Designing a minibinder against a Burkholderiales universal stress protein

The binder covers a largely hydrophobic surface on this universal stress protein, made up of the strand at the end of the target's chain, the neighbouring helices and loops, and a rim of charged side chains. The starting minibinder has 63 residues and lays its fourth strand alongside that target strand.

Target sequence: MYKKILVPTDGTPLSEDVFAAAIDLARAIPGCQILGLSVIVPIHFSPFDGMSPATVQEHEKHLDSHAQKYVGMLKAVADTAGVPCEVLVTKSPSPSSEIVRVAKDYGCDLIFMASHGRKGLNRLFLGSETQKVLAQSTVPVLVHK

Starting binder: MPRYEVEAILPDGRRVELEVSSVEEEERPDATILSLELEQDGRRLSIDLLLPRGVSAIIRPVN

The two are predicted to dock like this:
């Protein structure tokens, strides 16, 4: 039976460690594949912010370029490891809701989230985005420590 | 070394199975948390498996 792990990326420099862990997990599950997801949160500017439409468009192109770069990095690591991987870039005002939607629409069995683990506060501290995903998800959520 | 199979059963009947070297269960109001250790290619992975409402899990030793 095929298994699919959704790996959302948030574009941080620590995503490379998360990618490696996700790949290791996928290789531990027979027939597993990865769907890499980057969610772009649209920027909302009012006409009274002093921002030109061209400046807004340039910023959005920058966000898209970063999203493509991060999912591309995951794809490259997966390809090197021999793990089937597809990537997707979407736009949504709510990354947690979009993650859950994509997991459902693309038939993912697991969601793999990064931990930001604040030392000394709680052994199982969950970031706000992870908590929002867990509250909405119908599939298990894996958190890399 | 002891090994365990952890089977998560999703509300639609799908199953997710992992073989792990250790598992510890913690119940929280919003989720059950299974703290897992597994080995892949000589490396240890420490992950938490968070089970949302409607997902159940079976843990059994592997002989």
């Amino acid at each position: 039976m095929y298994k699919k792990i959704l790996v959302p990326t948030d574009g941080t420099p620590l995503s490379e460690d998360v990618f490696a862990a996700a790949i290791d997990l996928a290789r531990a599950i027979p027939g597993c594949q990865i769907l890499g997801l980057s969610v772009i949160v649209p920027i909302h500017f009012s006409p009274f912010d002093g921002m030109s439409p061209a400046t807004v468009q340039e910023h959005e192109k920058h966000l898209d370029s970063h999203a493509q770069k991060y999912v591309g990095m995951l794809k490259a690591v997966a390809d090197t490891a021999g793990v089937p991987c597809e990537v997707l870039v979407t736009k949504s005002p709510s990354p947690s809701s979009e993650i859950v939607r994509v997991a459902k629409d693309y038939g993912c069995d697991l969601i793999f989230m990064a931990s930001h683990g604040r030392k000394g506060l709680n052994r199982l501290f969950l970031g706000s985005e992870t908590q929002k995903v867990l509250a909405q998800s119908t599939v298990p959520v894996l958190v890399h420590k | 070394m002891p090994r365990y199979e952890v089977e998560a059963i999703l509300p639609d009947g799908r199953r997710v199975e992992l073989e792990v070297s250790s598992v510890e269960e913690e119940e929280r109001p919003d989720a059950t948390i299974l703290s897992l250790e597994l080995e892949q290619d000589g490396r240890r992975l420490s992950i938490d498996l968070l089970l949302p409402r409607g997902v159940s899990a079976i843990i059994r030793p592997v002989n």

All structures and binding effects described here come from computation, with no laboratory measurement behind them. Mutations are always in the binder, and each design is compared with the parent sequence, meaning the best one found up to that point.

1. What does D41Q do in a binder loop? Predicted affinity stays about the same. Asp41 forms a salt bridge with the target's Arg27 but also sits near the like charge of its Asp24. Neutral Gln hydrogen-bonds to Arg27 instead, so the loss of an attraction may be offset by relief from a repulsion. The parent sequence keeps Asp.

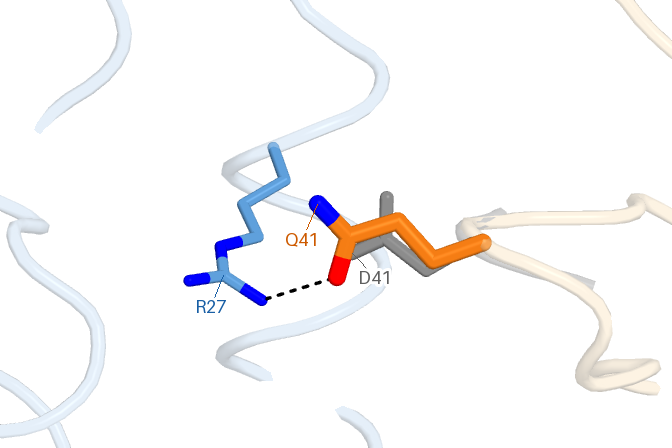
Close-up of D41Q beside target Arg27, with the old side chain in gray, the new one in orange and target residues in blue. In every panel, a dashed line is a polar contact in that particular model; the description keeps to bonds found in a majority of the models.

2. How does R15K, in the binder's second strand, fare? It is predicted to bind about as well as the parent sequence. Both Arg and Lys hydrogen-bond to the target's Lys3 through the backbone, which a side-chain swap can leave intact. Binder Leu45 loses contact with target Asp24 at no evident cost. Arg15 stays.

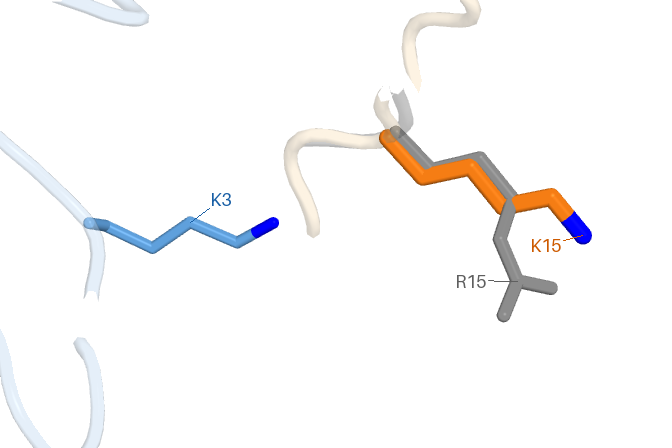
Close-up of R15K with target Lys3.

3. What happens with R14F, in the same strand? This design is predicted to bind worse. Arg14 makes a salt bridge with the target's Asp109 and a hydrogen bond to the backbone of its Cys108. The Phe side chain can supply neither, which is the likely cause, though the variant's placement is too uncertain to describe new contacts. The mutation is dropped.

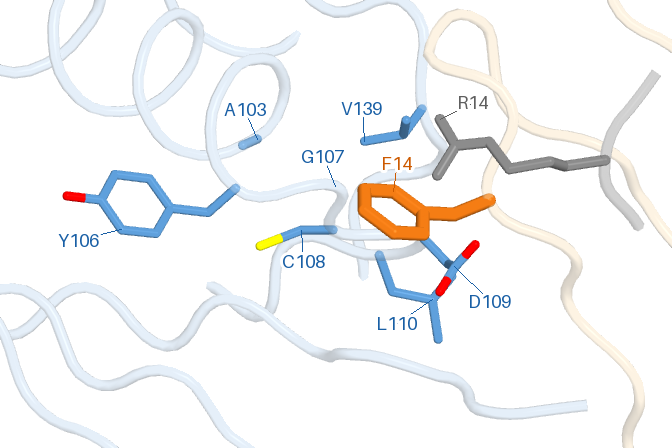
R14F laid onto the earlier design's pose, with target residues including Cys108, Asp109 and Leu110.

4. What is the effect of A31Y in the third strand? Predicted affinity increases. Ala31 touches only Leu134 of the target, whereas Tyr lies against both Leu134 and Leu126. The broad ring probably covers hydrophobic surface that a methyl group cannot reach. This design becomes the parent sequence.

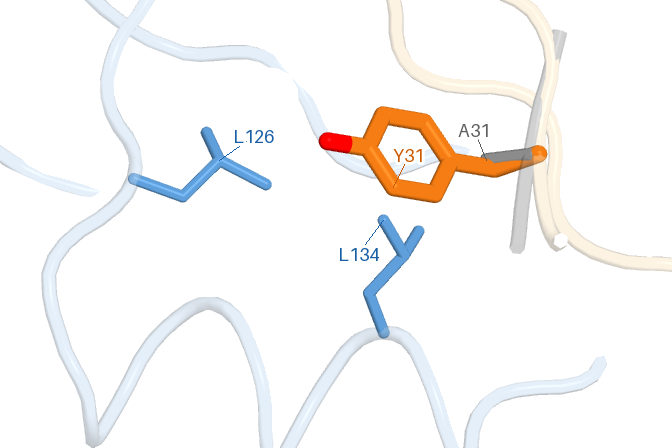
Close-up of A31Y with target Leu126 and Leu134.

5. How does L10F affect the first strand's contribution? The design is predicted to bind much worse. Leu10 rests against the target's Val139 and Pro140, and with Phe the complex has no reliable predicted arrangement. Both side chains are hydrophobic, so shape may be the problem: a rigid ring might not fit where branched Leu does. Leu10 is retained.

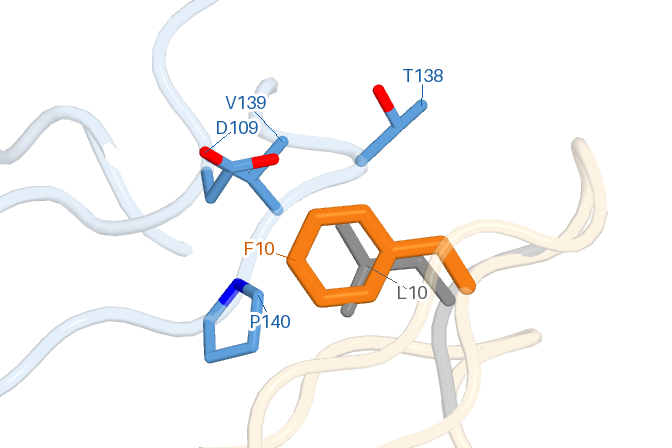
Close-up of L10F with target Asp109, Thr138, Val139 and Pro140.

6. Does S21T in the second strand make a difference? Predicted affinity is essentially unchanged. Neither Ser nor Thr makes lasting contact with the target, so the extra methyl group presumably has nothing to act on across the interface. The parent sequence stands.

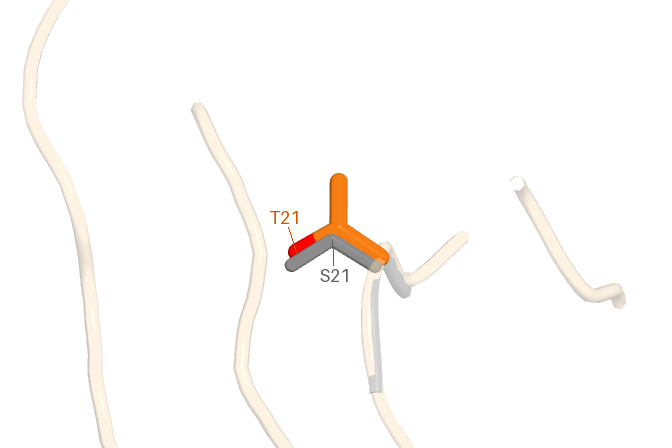
Close-up of S21T, with no target residue near enough to be drawn.

7. What follows from Q40D in the third strand? Predicted affinity decreases. Gln40 lies across Asp24, Arg27 and Ala28 on a target helix, while the shorter Asp touches only Ala28. The binder also loses the salt bridge from its Asp41 to Arg27 and the backbone hydrogen bond from its Ser46 to target Lys145. Less reach, together with another negative charge near Asp24, plausibly explains the decline. Gln40 stays.

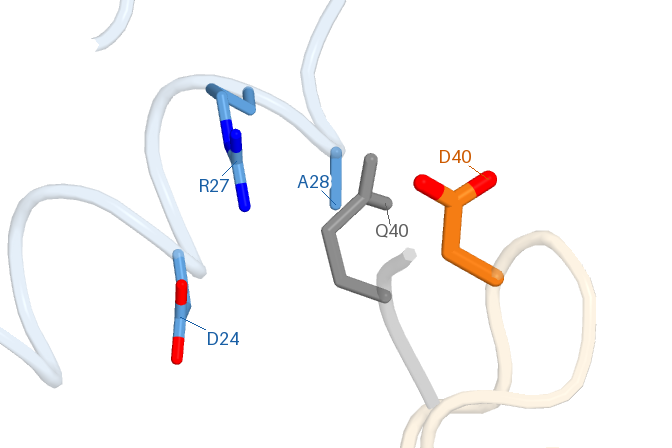
Close-up of Q40D with target Asp24, Arg27 and Ala28.

8. What does Y31L do at the target's pair of leucines? It is predicted to bind worse than the parent sequence. Leu keeps the contact with Leu134 but, like the original Ala, misses Leu126. Being hydrophobic therefore seems insufficient here without the reach or flat face of a ring. Tyr31 is kept.

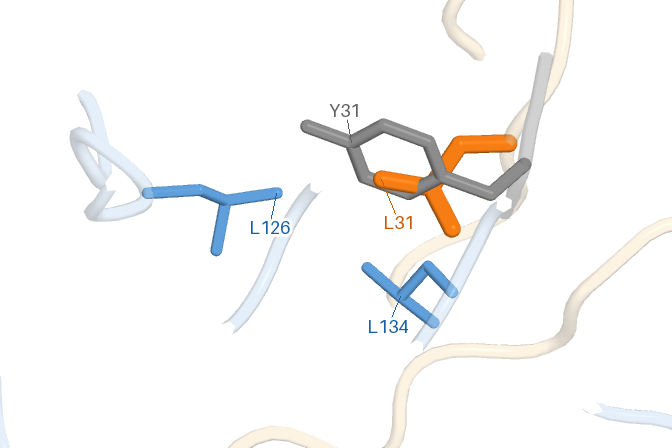
Close-up of Y31L with target Leu126 and Leu134.

9. How does the binder respond to P52T, just past the fourth strand? Predicted affinity decreases sharply. Pro52 nestles against the target's Leu134, Ser137 and Val139. With Thr, the binder docks differently and this residue only grazes target Lys145. Proline offers both a nonpolar ring and a constrained backbone, and either may help hold the original arrangement. The mutation is discarded.

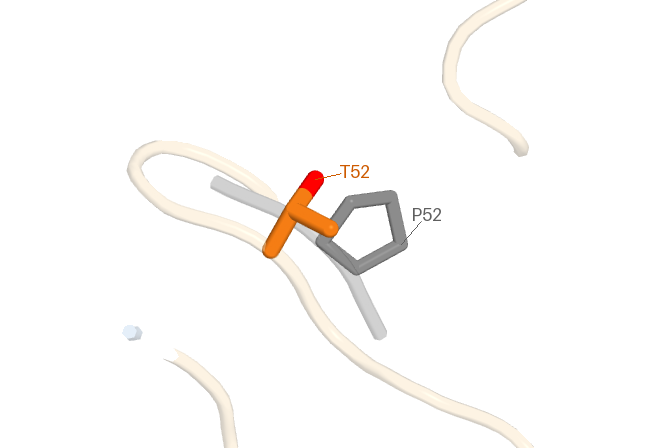
Close-up of P52T with the old binder laid onto the new pose, where no target residue is near enough to be drawn.

10. What comes of V16Y in the second strand? This design is predicted to bind far worse. Val16 contacts the target's Leu110, whereas Tyr lies against its Tyr2, Lys3 and Asp109 and hydrogen-bonds to Asp109. Binder Ile47 gains a contact with target Leu25, but binder Arg14 loses its hydrogen bond to Cys108, and binder Gln40 comes away from Asp24. The bulky ring appears to give up a small hydrophobic site and unsettle its surroundings, a cost the new contacts do not repay. Val16 remains.

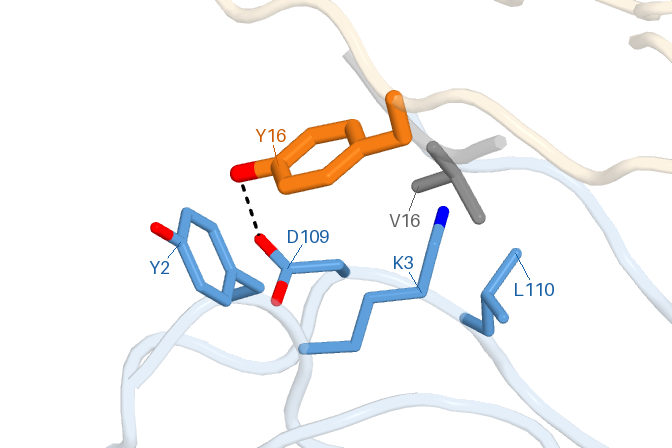
Close-up of V16Y with target Tyr2, Lys3, Asp109 and Leu110.

11. What does E17I, one position further along, bring? Predicted affinity increases greatly. Glu and Ile both merely brush the target's Ile29, and the contact gained lies elsewhere, between binder Val55 and target Val139. These contacts do not explain so large an effect. Ile generally favors strand structure and might steady the binder's sheet, but that is conjecture. This design is the new parent sequence.

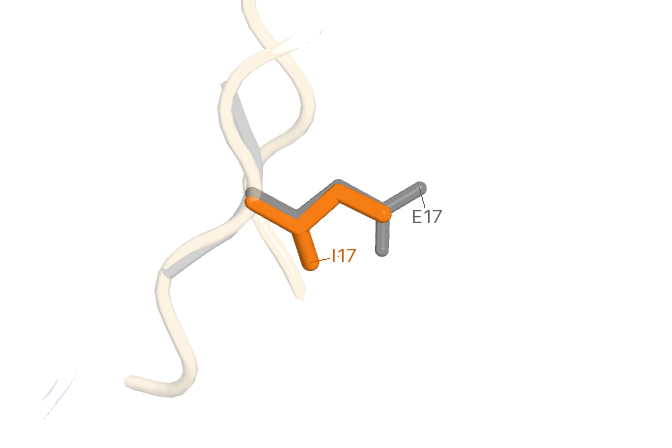
Close-up of E17I, with no target residue within drawing range.

12. How does I47L+L49M perform in the fourth strand? The design is predicted to bind better. Ile47 touches the target's Leu142, and Leu in its place also reaches Phe112 and His144. Met49 keeps the contacts that Leu49 has with target Pro140 and Leu142. Fuller coverage of this mostly nonpolar patch is a plausible reason, but neither mutation is tested alone, so the gain belongs to the pair. Both enter the parent sequence.

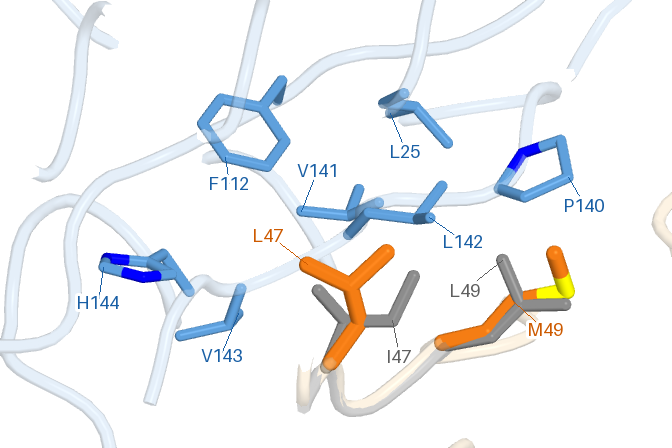
Close-up of I47L+L49M with target residues including Phe112, Pro140, Leu142 and His144.

13. What happens when Y31F removes the ring's hydroxyl group? Predicted affinity holds roughly level. Phe contacts the target's Leu126 and Leu134 just as Tyr does. Set beside the Ala and Leu results, this suggests that the aromatic ring is the useful feature and the hydroxyl adds little. The parent sequence keeps Tyr.

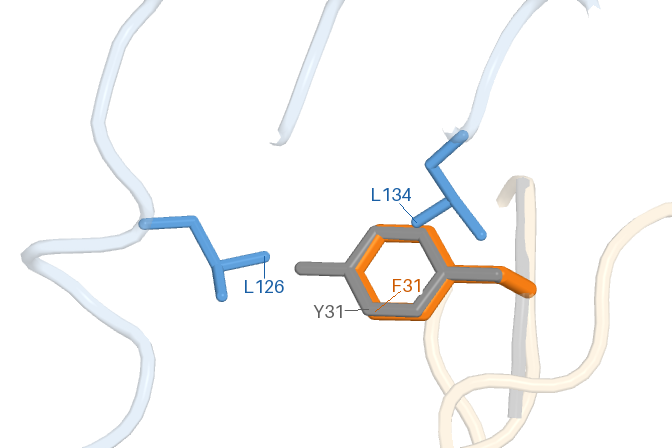
Close-up of Y31F with target Leu126 and Leu134.

14. Does A8L in the first strand change anything? It is predicted to bind much as the parent sequence does. Ala8 skims the target's Pro140, and Leu skims both Pro140 and Leu110. Binder Leu10 and Pro52 gain contacts with target Asp109 and Thr138, respectively. Meanwhile binder Val16 loses Leu110, binder Tyr31 loses Leu126, and binder Asp48 loses its salt bridge to Lys145. The gains and losses may cancel, and Ala8 stays.

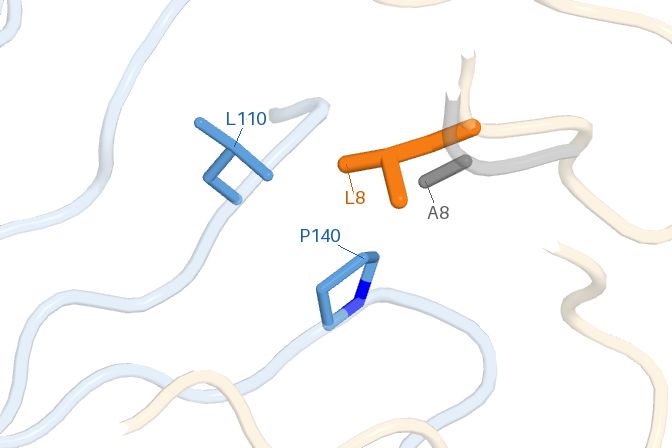
Close-up of A8L with target Leu110 and Pro140.

15. What is the result of R15W? There is no appreciable change in predicted affinity. Trp preserves the backbone hydrogen bond to the target's Lys3, and binder Val16 picks up a contact with target Ile29. Since Arg, Lys and Trp behave alike, this position seems to contribute mainly through its backbone. The mutation is not carried forward.

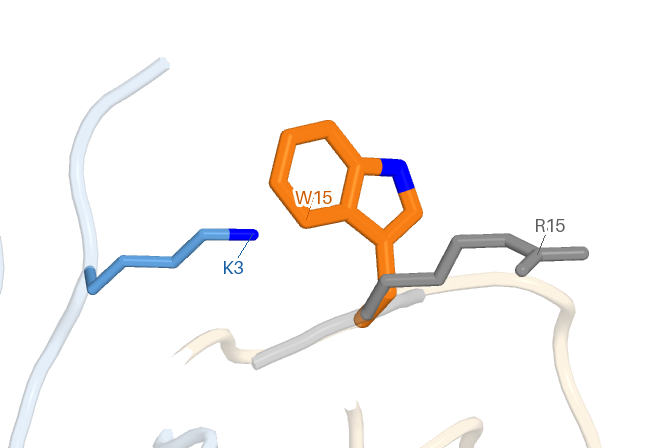
Close-up of R15W with target Lys3.

16. How does D30G+S46D, in a loop and the fourth strand, compare with the parent sequence? The two designs are predicted to bind about equally well. Binder position 30 has no consistent target contact as Asp or Gly. Asp46 keeps the backbone hydrogen bond that Ser46 makes with target Lys145, but no longer packs against that residue and forms no salt bridge with it. Placing opposite charges near each other does not guarantee that they pair. Neither mutation is kept.

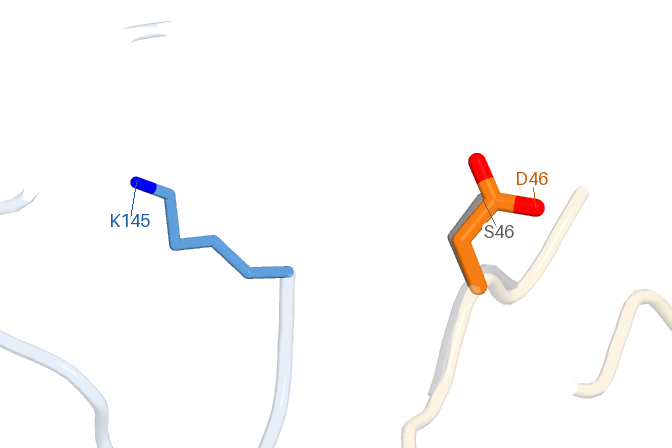
Close-up of S46D with target Lys145.

17. What does R14Y do? Predicted affinity decreases. Tyr touches the target's Met1 and Asp109 and hydrogen-bonds to the backbone of its Tyr2, but the salt bridge to Asp109 and the hydrogen bond to Cys108 are gone. As Phe also falls short, the positive charge and hydrogen-bonding geometry of Arg probably suit this spot better than a ring. Arg14 stays.

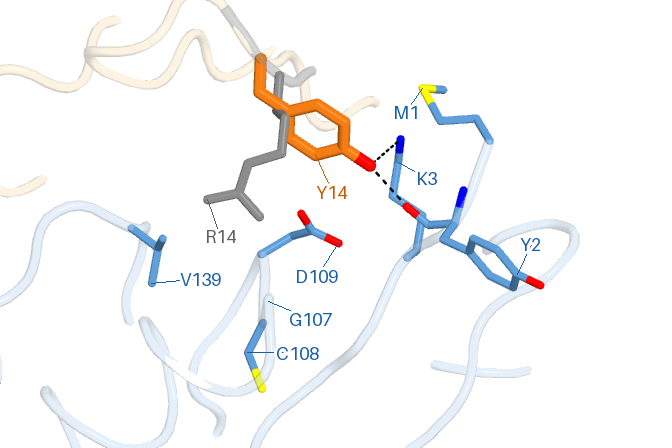
Close-up of R14Y with target residues including Met1, Tyr2, Cys108 and Asp109.

The best design overall carries E17I+A31Y+I47L+L49M. It is predicted to bind far better than the starting binder, and its interface is modelled with confidence.

Final binder: MPRYEVEAILPDGRRVILEVSSVEEEERPDYTILSLELEQDGRRLSLDMLLPRGVSAIIRPVN

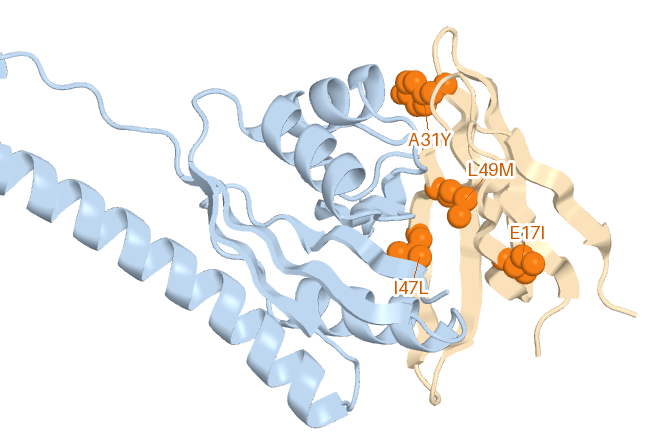
The whole final complex, with the target in pale blue, the binder in pale orange and the side chains that differ from the start as orange spheres.

For this target, the predictions favor a paired strand surrounded by well-fitted hydrophobic side chains. Binder Ser46, Asp48 and Leu50 make backbone hydrogen bonds with target Lys145, Val143 and Val141, respectively, although Leu50 and Asp48 are never varied. Binder Leu47 and Met49, favored as a pair, cover the patch around target Leu142. Position 31 does best with an aromatic ring, Tyr or Phe, spanning target Leu126 and Leu134. Binder Leu10 and Pro52 near target Val139, and binder Val16 at target Leu110, appear to need their existing compact, nonpolar shapes. Ile is strongly favored over Glu at binder position 17, for reasons the contacts leave open.

At the polar rim, the predictions favor binder Arg14 facing target Asp109, and the longer, neutral Gln at binder position 40 beside target Asp24 and Arg27. Binder positions 8, 15, 21 and 41 tolerate the substitutions tried, with no predicted gain. The changes to avoid are aromatic rings at binder positions 10, 14 and 16, Ala or Leu at 31, Asp at 40, and Thr in place of Pro52.